Substitutions in a nanobody modelled against a bacterial acylphosphatase

The surface covered by the nanobody took in a helix of the acylphosphatase, nearby loops and the C-terminal end of the chain. All structures were predicted, and every statement about binding rests on a computed assessment of their interfaces, not on measurement.

Target sequence: MKAVRIVVAGLVQGVWYRASTRREAQRLNLSGWVRNLPDGRVEIQAQGPDQALEELIHWCHEGPPGARVTAVTVEPLAPEPQLCGFEVRY

Starting nanobody: QVQLVESGGGLVQTGDSLRLSCAASGRTSSIEEMGWFRQAPGKERELVAAIFVIDGETYYADFAKGRFTISRDNAKNMLYLRMSSLKPEDTAVYYCAAVLRGGPSLLHGSADYWGQGTQVTVSS

The predicted pose of the binder on its target:
């Protein structure tokens, strides 16, 4: 069980990026959350098995059809045991 | 089980406005995405607009931006598409679509439930 912080840059707000991330993370049985940052980027905290996290990171480079992703930055985090499910934060 | 019933289609002239409605009934509490698709004769069905139910975030196809507005009345389980500045190329059957939690994504052209469609015809 690992956790990561993912930050996505580009044309990624207003394109259903957060909603699409939630659906992808749910498909992968990951827990965590996604939110819009004030600077226009999207921030994700995700935790689960290594392979599922790698699949989510791969998806983040593509995003939903309207997104134009220019950068994906990944940092390891300590897992938060109390996180259940995957949600959009505001 | 979810049923979707569209209404509000018809024959209008170029430049007119029209509002489509979609009534959702049945087990609607699990609906996560709703949207409108259209299909013109001989063409593939295409997404027009979608709304994410929990936070109301919308998505519009490029041809719809600035002319069409999707909205939802949560209390009534109604989905709307207000179309303005209509053009002959907007002529199509318009379908309401819904995706349940855990289902596919409207952005990829798939849905758990579809309405039967309502015809919109825009004459020159």
């Amino acid at each position: 069980m690992k956790a990561v912080r993912i930050v996505v840059a580009g044309l990624v707000q207003g394109v259903w990026y957060r909603a699409s991330t939630r659906r992808e993370a749910q498909r992968l049985n990951l827990s965590g959350w996604v939110r819009n940052l004030p600077d226009g980027r999207v921030e994700i905290q995700a935790q689960g098995p290594d392979q599922a996290l790698e699949e989510l990171i791969h998806w983040c480079h593509e995003g939903p059809p309207g997104a134009r992703v220019t950068a994906v930055t990944v940092e390891p985090l300590a897992p938060e045991p109390q996180l259940c499910g995957f949600e959009v934060r505001y | 089980q979810v049923q979707l019933v569209e209404s509000g289609g018809g024959l209008v002239q170029t430049g007119d406005s029209l509002r489509l409605s979609c009534a959702a009934s049945g087990r609607t509490s699990s609906i996560e995405e709703m949207g409108w698709f259209r299909q013109a004769p001989g063409k593939e069905r295409e997404l027009v607009a979608a709304i994410f139910v929990i936070d109301g975030e919308t998505y519009y196809a490029d041809f719809a931006k600035g002319r069409f507005t999707i909205s939802r009345d949560n209390a009534k389980n109604m989905l709307y598409l207000r179309m303005s500045s209509l053009k002959p190329e907007d002529t199509a059957v318009y379908y309401c679509a819904a995706v349940l939690r855990g289902g596919p994504s409207l952005l990829h052209g798939s849905a758990d439930y579809w309405g039967q469609g309502t015809q919109v015809t825009v004459s020159s």

Residues were numbered sequentially along each chain, not by an antibody scheme. Substitutions always refer to the binder, and each variant was made from, and compared with, the current lead. At the outset this was the starting nanobody, which could not be placed reliably on the target.

E57D+R101M changed a CDR2 glutamate and a CDR3 arginine, neither with known contacts. Predicted binding deteriorated. The variant also lacked a reliable pose, so the shorter acid and the lost positive charge could not be judged separately.

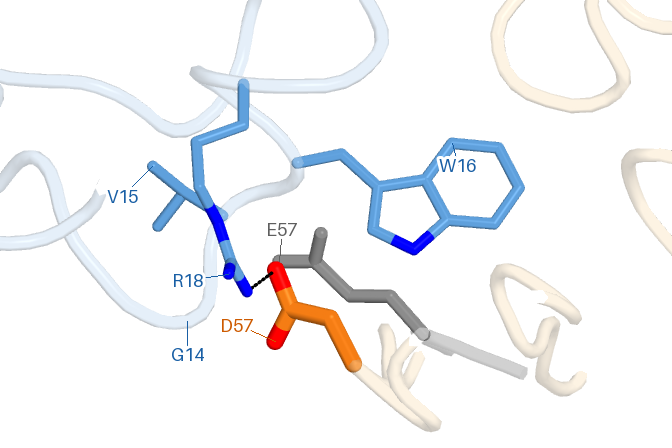
E57D beside target G14, V15, W16 and R18, with the old side chain gray, the new one orange and target residues blue. Only one of the repeated predictions is pictured each time, with dashes for its possible hydrogen bonds; a bond that most other predictions lack is treated as absent in the text.

G103P replaced a flexible CDR3 glycine with no assignable partner. Relative to the current lead, the modelled interaction was neither stronger nor weaker. The proline grazed target R23, apparently too lightly to matter, and was not kept.

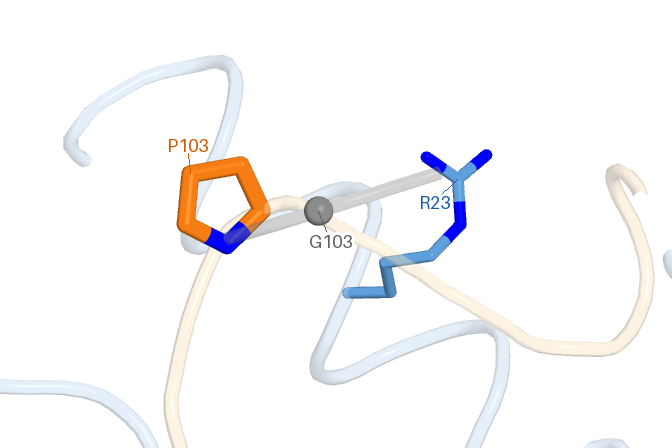
G103P beside target R23.

E57Y+R101Q exchanged the same two charged residues, still unplaced, for neutral ones. The predicted effect on target engagement was a reduction, and no dependable pose emerged. Both pairs tried at these positions had removed R101 and altered E57, so either could have mattered.

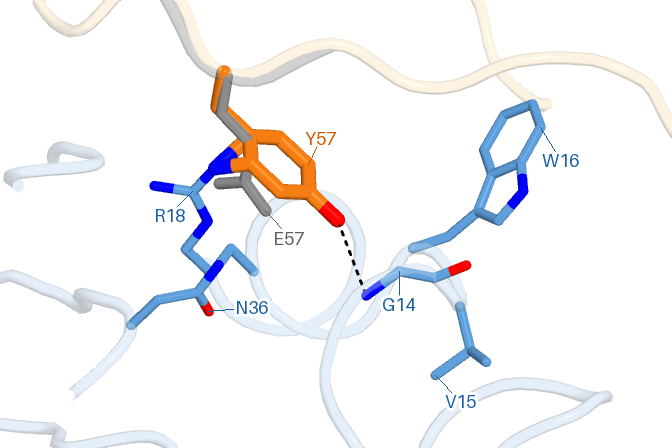
E57Y near target G14, V15, W16, R18 and N36, with the earlier binder superposed on the new pose.

L100M+L107E altered two CDR3 leucines without established contacts. Introducing the pair lowered predicted affinity. Glutamate put a charge in place of a hydrophobic group, but the placement stayed uncertain and offered no explanation.

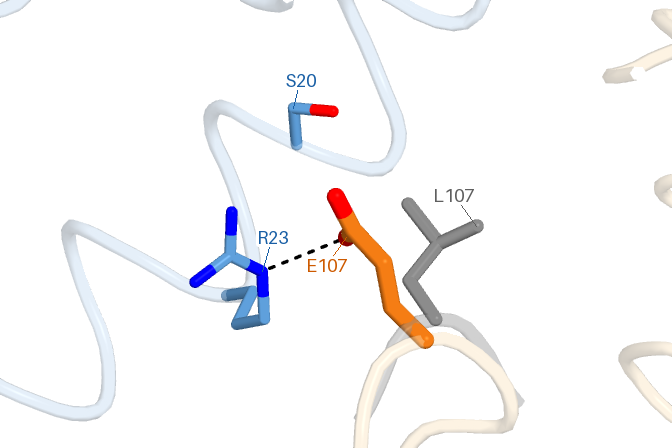
L107E near target S20 and R23, with the earlier binder superposed on the new pose.

Y59K+G103V changed a CDR2 tyrosine and the CDR3 glycine, whose partners were unknown. Against the current lead, this variant lost on predicted affinity. It did not settle on the target either, leaving the cause open.

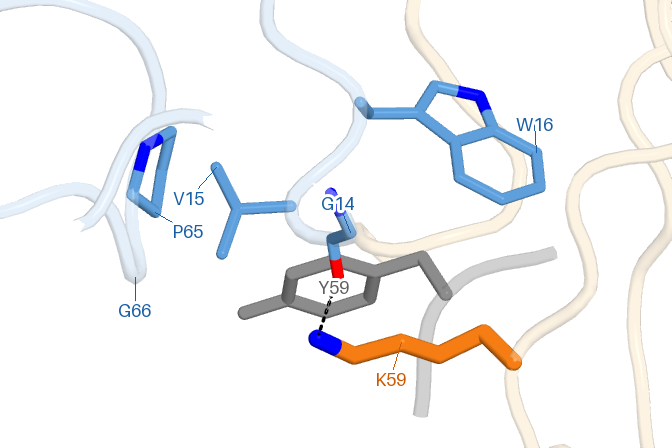
Y59K near target G14, V15, W16, P65 and G66.

F52A+L100N removed hydrophobic side chains from CDR2 and CDR3, neither with a defined contact. Predicted binding was about the same. With both designs poorly placed, the tie said little about these positions, and the starting nanobody remained the lead.

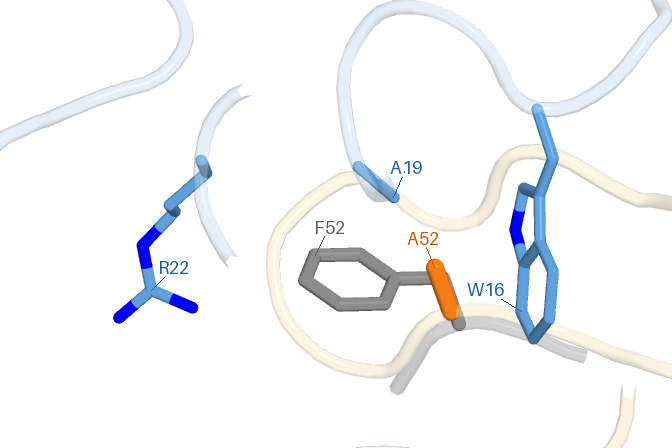
F52A near target W16, A19 and R22.

F52W enlarged that same unplaced CDR2 ring. Predicted binding of the target improved. A credible pose appeared, with W52 resting against target W16, A19 and V88. The broader indole probably helped by bridging the loop, helix and strand that carry these residues. This variant became the lead.

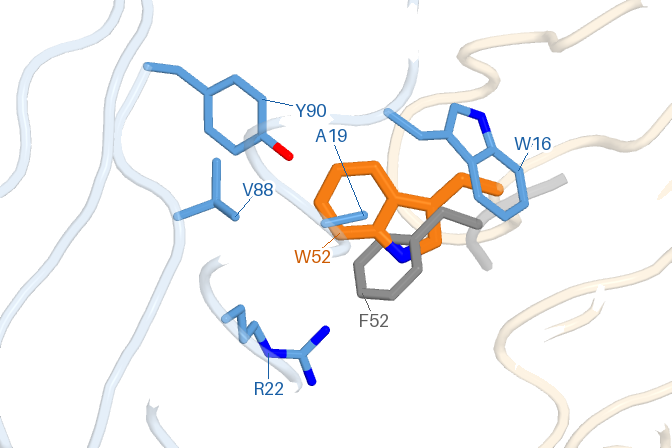
F52W among target W16, A19, R22, V88 and Y90.

A50S+I54T made two CDR2 residues polar: A50 had lain against target W16, and I54 had brushed R22 and Y90. Relative to the current lead, the computed interaction was much weaker. The pose was no longer reliable. A hydroxyl beside the W16 ring may have been costly, though the change at 54 could equally have contributed.

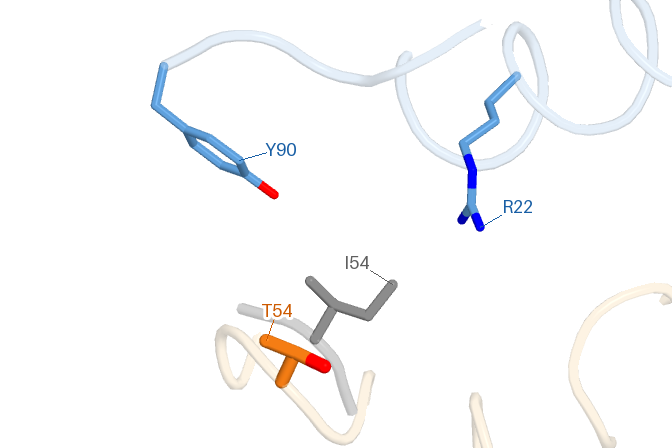
I54T near target R22 and Y90, with the variant superposed on the earlier pose.

D55T+S105T came next. In CDR2, D55 had formed a salt bridge with target R18 and both hydrogen-bonded to and packed against Y90, while S105 in CDR3 had leaned on R23. Predicted engagement was reduced. Both threonines kept the packing, but T55 made neither the salt bridge nor the hydrogen bond, the likeliest source of the loss.

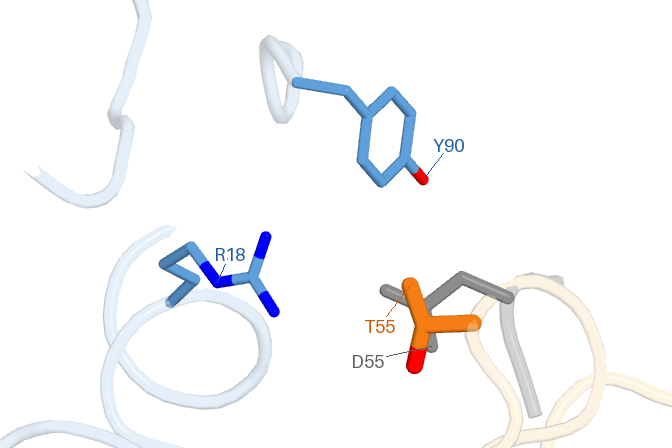
D55T beside target R18 and Y90.

T58A+S105K changed a CDR2 threonine that had skimmed target G14 and W16, and the serine against R23. The pair sharply lowered predicted affinity. No trustworthy pose remained. Lysine next to an arginine may have been repelled, but its effect was not separated from that of the alanine.

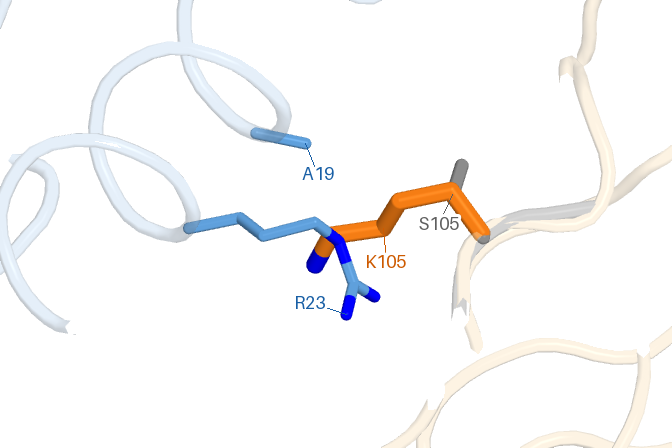
S105K near target A19 and R23, with the variant superposed on the earlier pose.

T58V+Y59L altered that lightly touching threonine and its neighbour, which had packed against target W16. Against the current lead, the variant won on predicted affinity. V58 stayed marginal, while L59 reached V15 as well as W16. A branched aliphatic side chain may have fitted this hydrophobic loop better than tyrosine did. Both substitutions were carried forward.

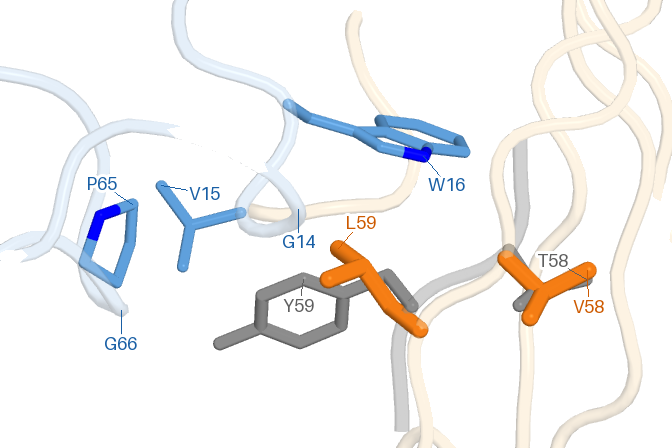
T58V+Y59L near target G14, V15, W16, P65 and G66.

W52F+L59Y restored two starting residues. W52 had contacted target W16, R18, A19 and V88, and L59 had covered V15 and W16. Predicted binding was much weaker, and the pose became uncertain again. The variant differed from the start only by V58, so that valine alone was evidently not enough to hold the binder in place.

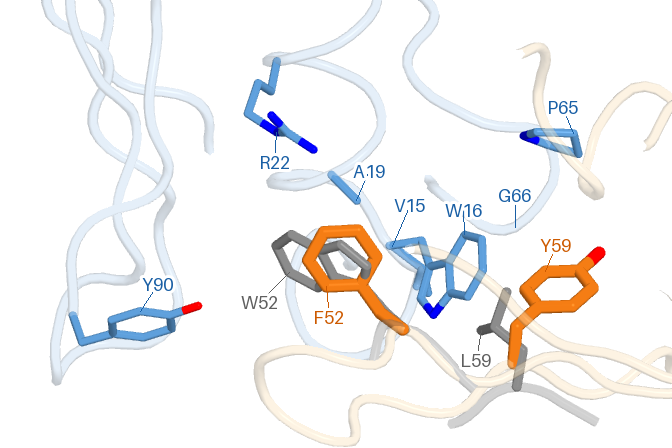
W52F+L59Y near target V15, W16, A19, R22, P65, G66 and Y90.

I54V+V58Y changed two peripheral residues, the first barely reaching target R22 and Y90, the second G14 and W16. Predicted binding deteriorated markedly. V54 had no stable contact, and Y58 gained nothing from its bulk. Such small contact changes did not explain so large a drop.

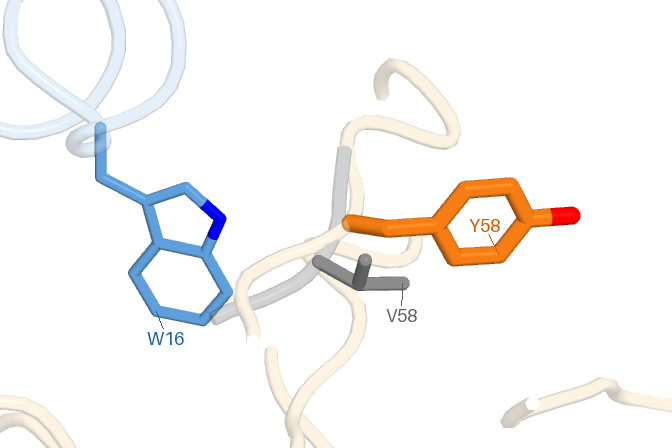
V58Y beside target W16.

S105T+H108Y changed CDR3 residues that had rested on target R23 and P65, respectively. Relative to the current lead, the modelled interaction was stronger. T105 hydrogen-bonded to W16, and Y108 lay against R23, whose guanidinium group suits an aromatic partner. Binder E33, in CDR1, moved its salt bridge from R23 to R22 and gained a hydrogen bond to W16, while W52 gained one to Y90. Binder D55 lost its packing on Y90, and E57 its backbone bond to W16. The benefit probably came from this rearrangement as a whole, and both substitutions were kept.

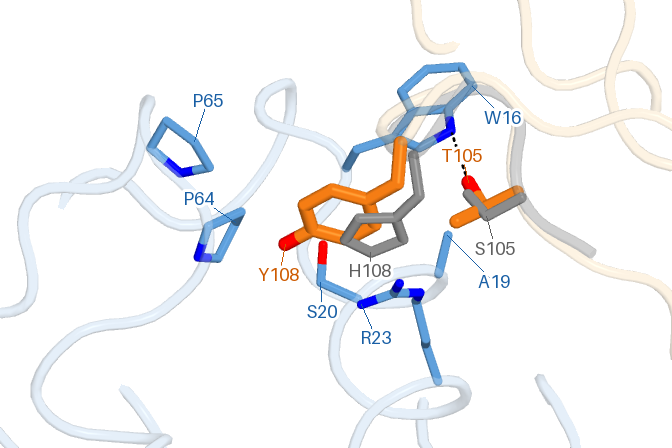
S105T+H108Y near target W16, A19, S20, R23, P64 and P65, with the earlier binder superposed on the new pose.

D55W+Y108A replaced the aspartate paired with target R18 and the tyrosine lying on R23. Predicted engagement was greatly reduced. The pose shifted: W55 spread over V88, R89 and Y90, A108 made no lasting contact, and binder E33 returned from R22 to R23. The new packing apparently could not offset losing both the R18 salt bridge and the aromatic contact.

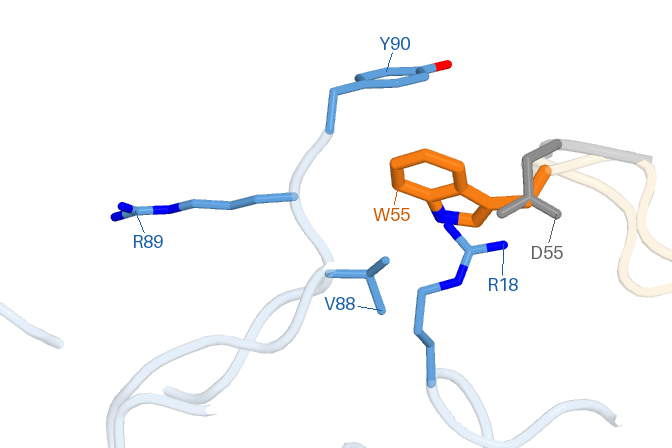
D55W near target R18, V88, R89 and Y90, with the earlier binder superposed on the new pose.

W52L+G102R replaced the tryptophan, which had touched target W16, R18, A19 and V88 and hydrogen-bonded to Y90, and a CDR3 glycine at the edge of R22 and Q26. Introducing the pair raised predicted affinity. L52 touched only W16, R102 remained marginal, and binder E33 and T105 lost their hydrogen bonds to W16. However, binder I54 now packed against V88 and R89 and made a backbone hydrogen bond to Y90. The smaller leucine may have let CDR2 settle against the target's C-terminus, although neither substitution was tested alone. This variant became the lead.

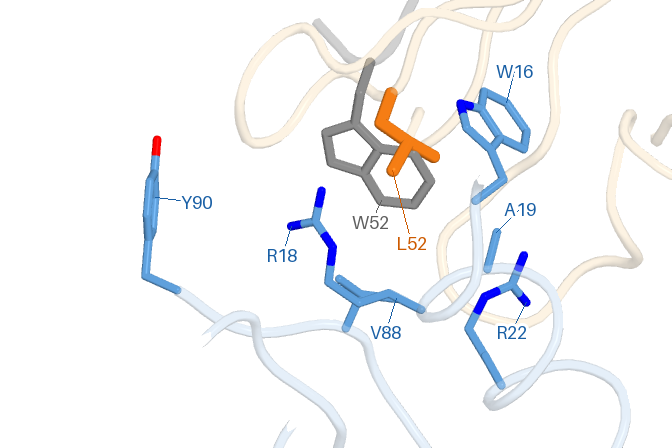
W52L among target W16, R18, A19, R22, V88 and Y90.

A50Y+P104Q changed the alanine against target W16 and a CDR3 proline whose backbone had hydrogen-bonded to R22. Against the current lead, the variant lost heavily on predicted affinity. It had no reliable pose. Tyrosine may have crowded W16, or removing proline may have loosened the loop facing R22. Neither was kept.

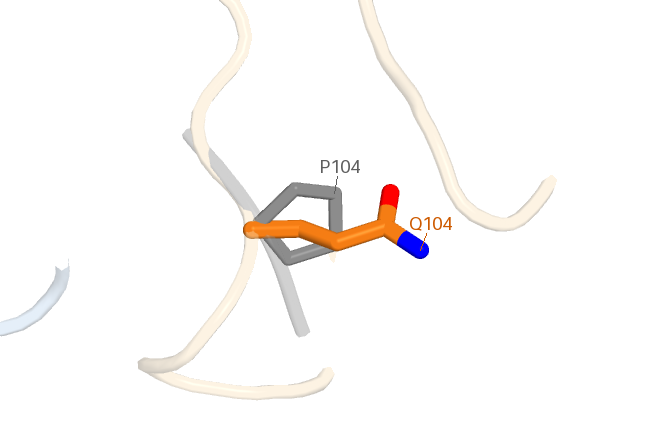
P104Q, with the variant superposed on the earlier pose and no target residue close enough to be drawn.

The best design overall carried F52L+T58V+Y59L+G102R+S105T+H108Y. It had a confidently modelled interface and was predicted to bind far better than the start.

Final nanobody: QVQLVESGGGLVQTGDSLRLSCAASGRTSSIEEMGWFRQAPGKERELVAAILVIDGEVLYADFAKGRFTISRDNAKNMLYLRMSSLKPEDTAVYYCAAVLRRGPTLLYGSADYWGQGTQVTVSS

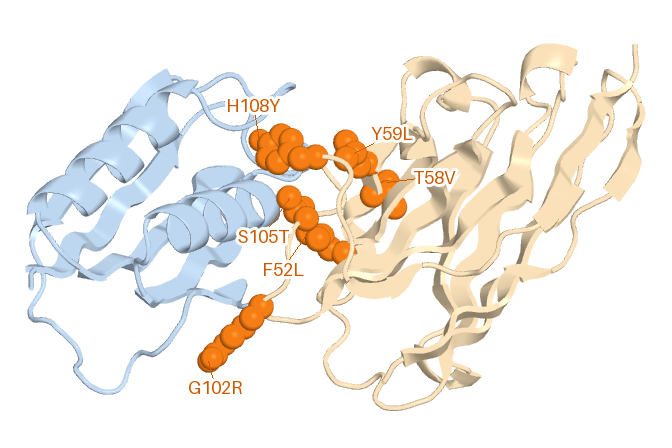
The final complex, with the target pale blue, the binder pale orange and side chains that differ from the start as orange spheres.

The predictions favored a binder that surrounded target W16, using a small alanine at 50, leucines at 52 and 59, and the side chains of E33 and E57. Tryptophan at 52 had first established the pose, but leucine served in the later background, where I54 covered target V88, R89 and Y90. Target arginines were best met with acids: binder D55 and E57 for R18, and E33 for R22. Binder E57 also hydrogen-bonded to the backbone of target G14 and W16. In CDR3, the backbone at 101, 103 and 104 held target R22, threonine at 105 rested on R23, and tyrosine at 108 covered S20 and R23.

The predictions disfavored variants that removed the acid at 55, altered E57, put a polar or bulky residue at 50, shortened I54, placed lysine at 105, or gave up P104 or Y108. Each of these changes came with a second substitution, so they are cautions rather than isolated effects.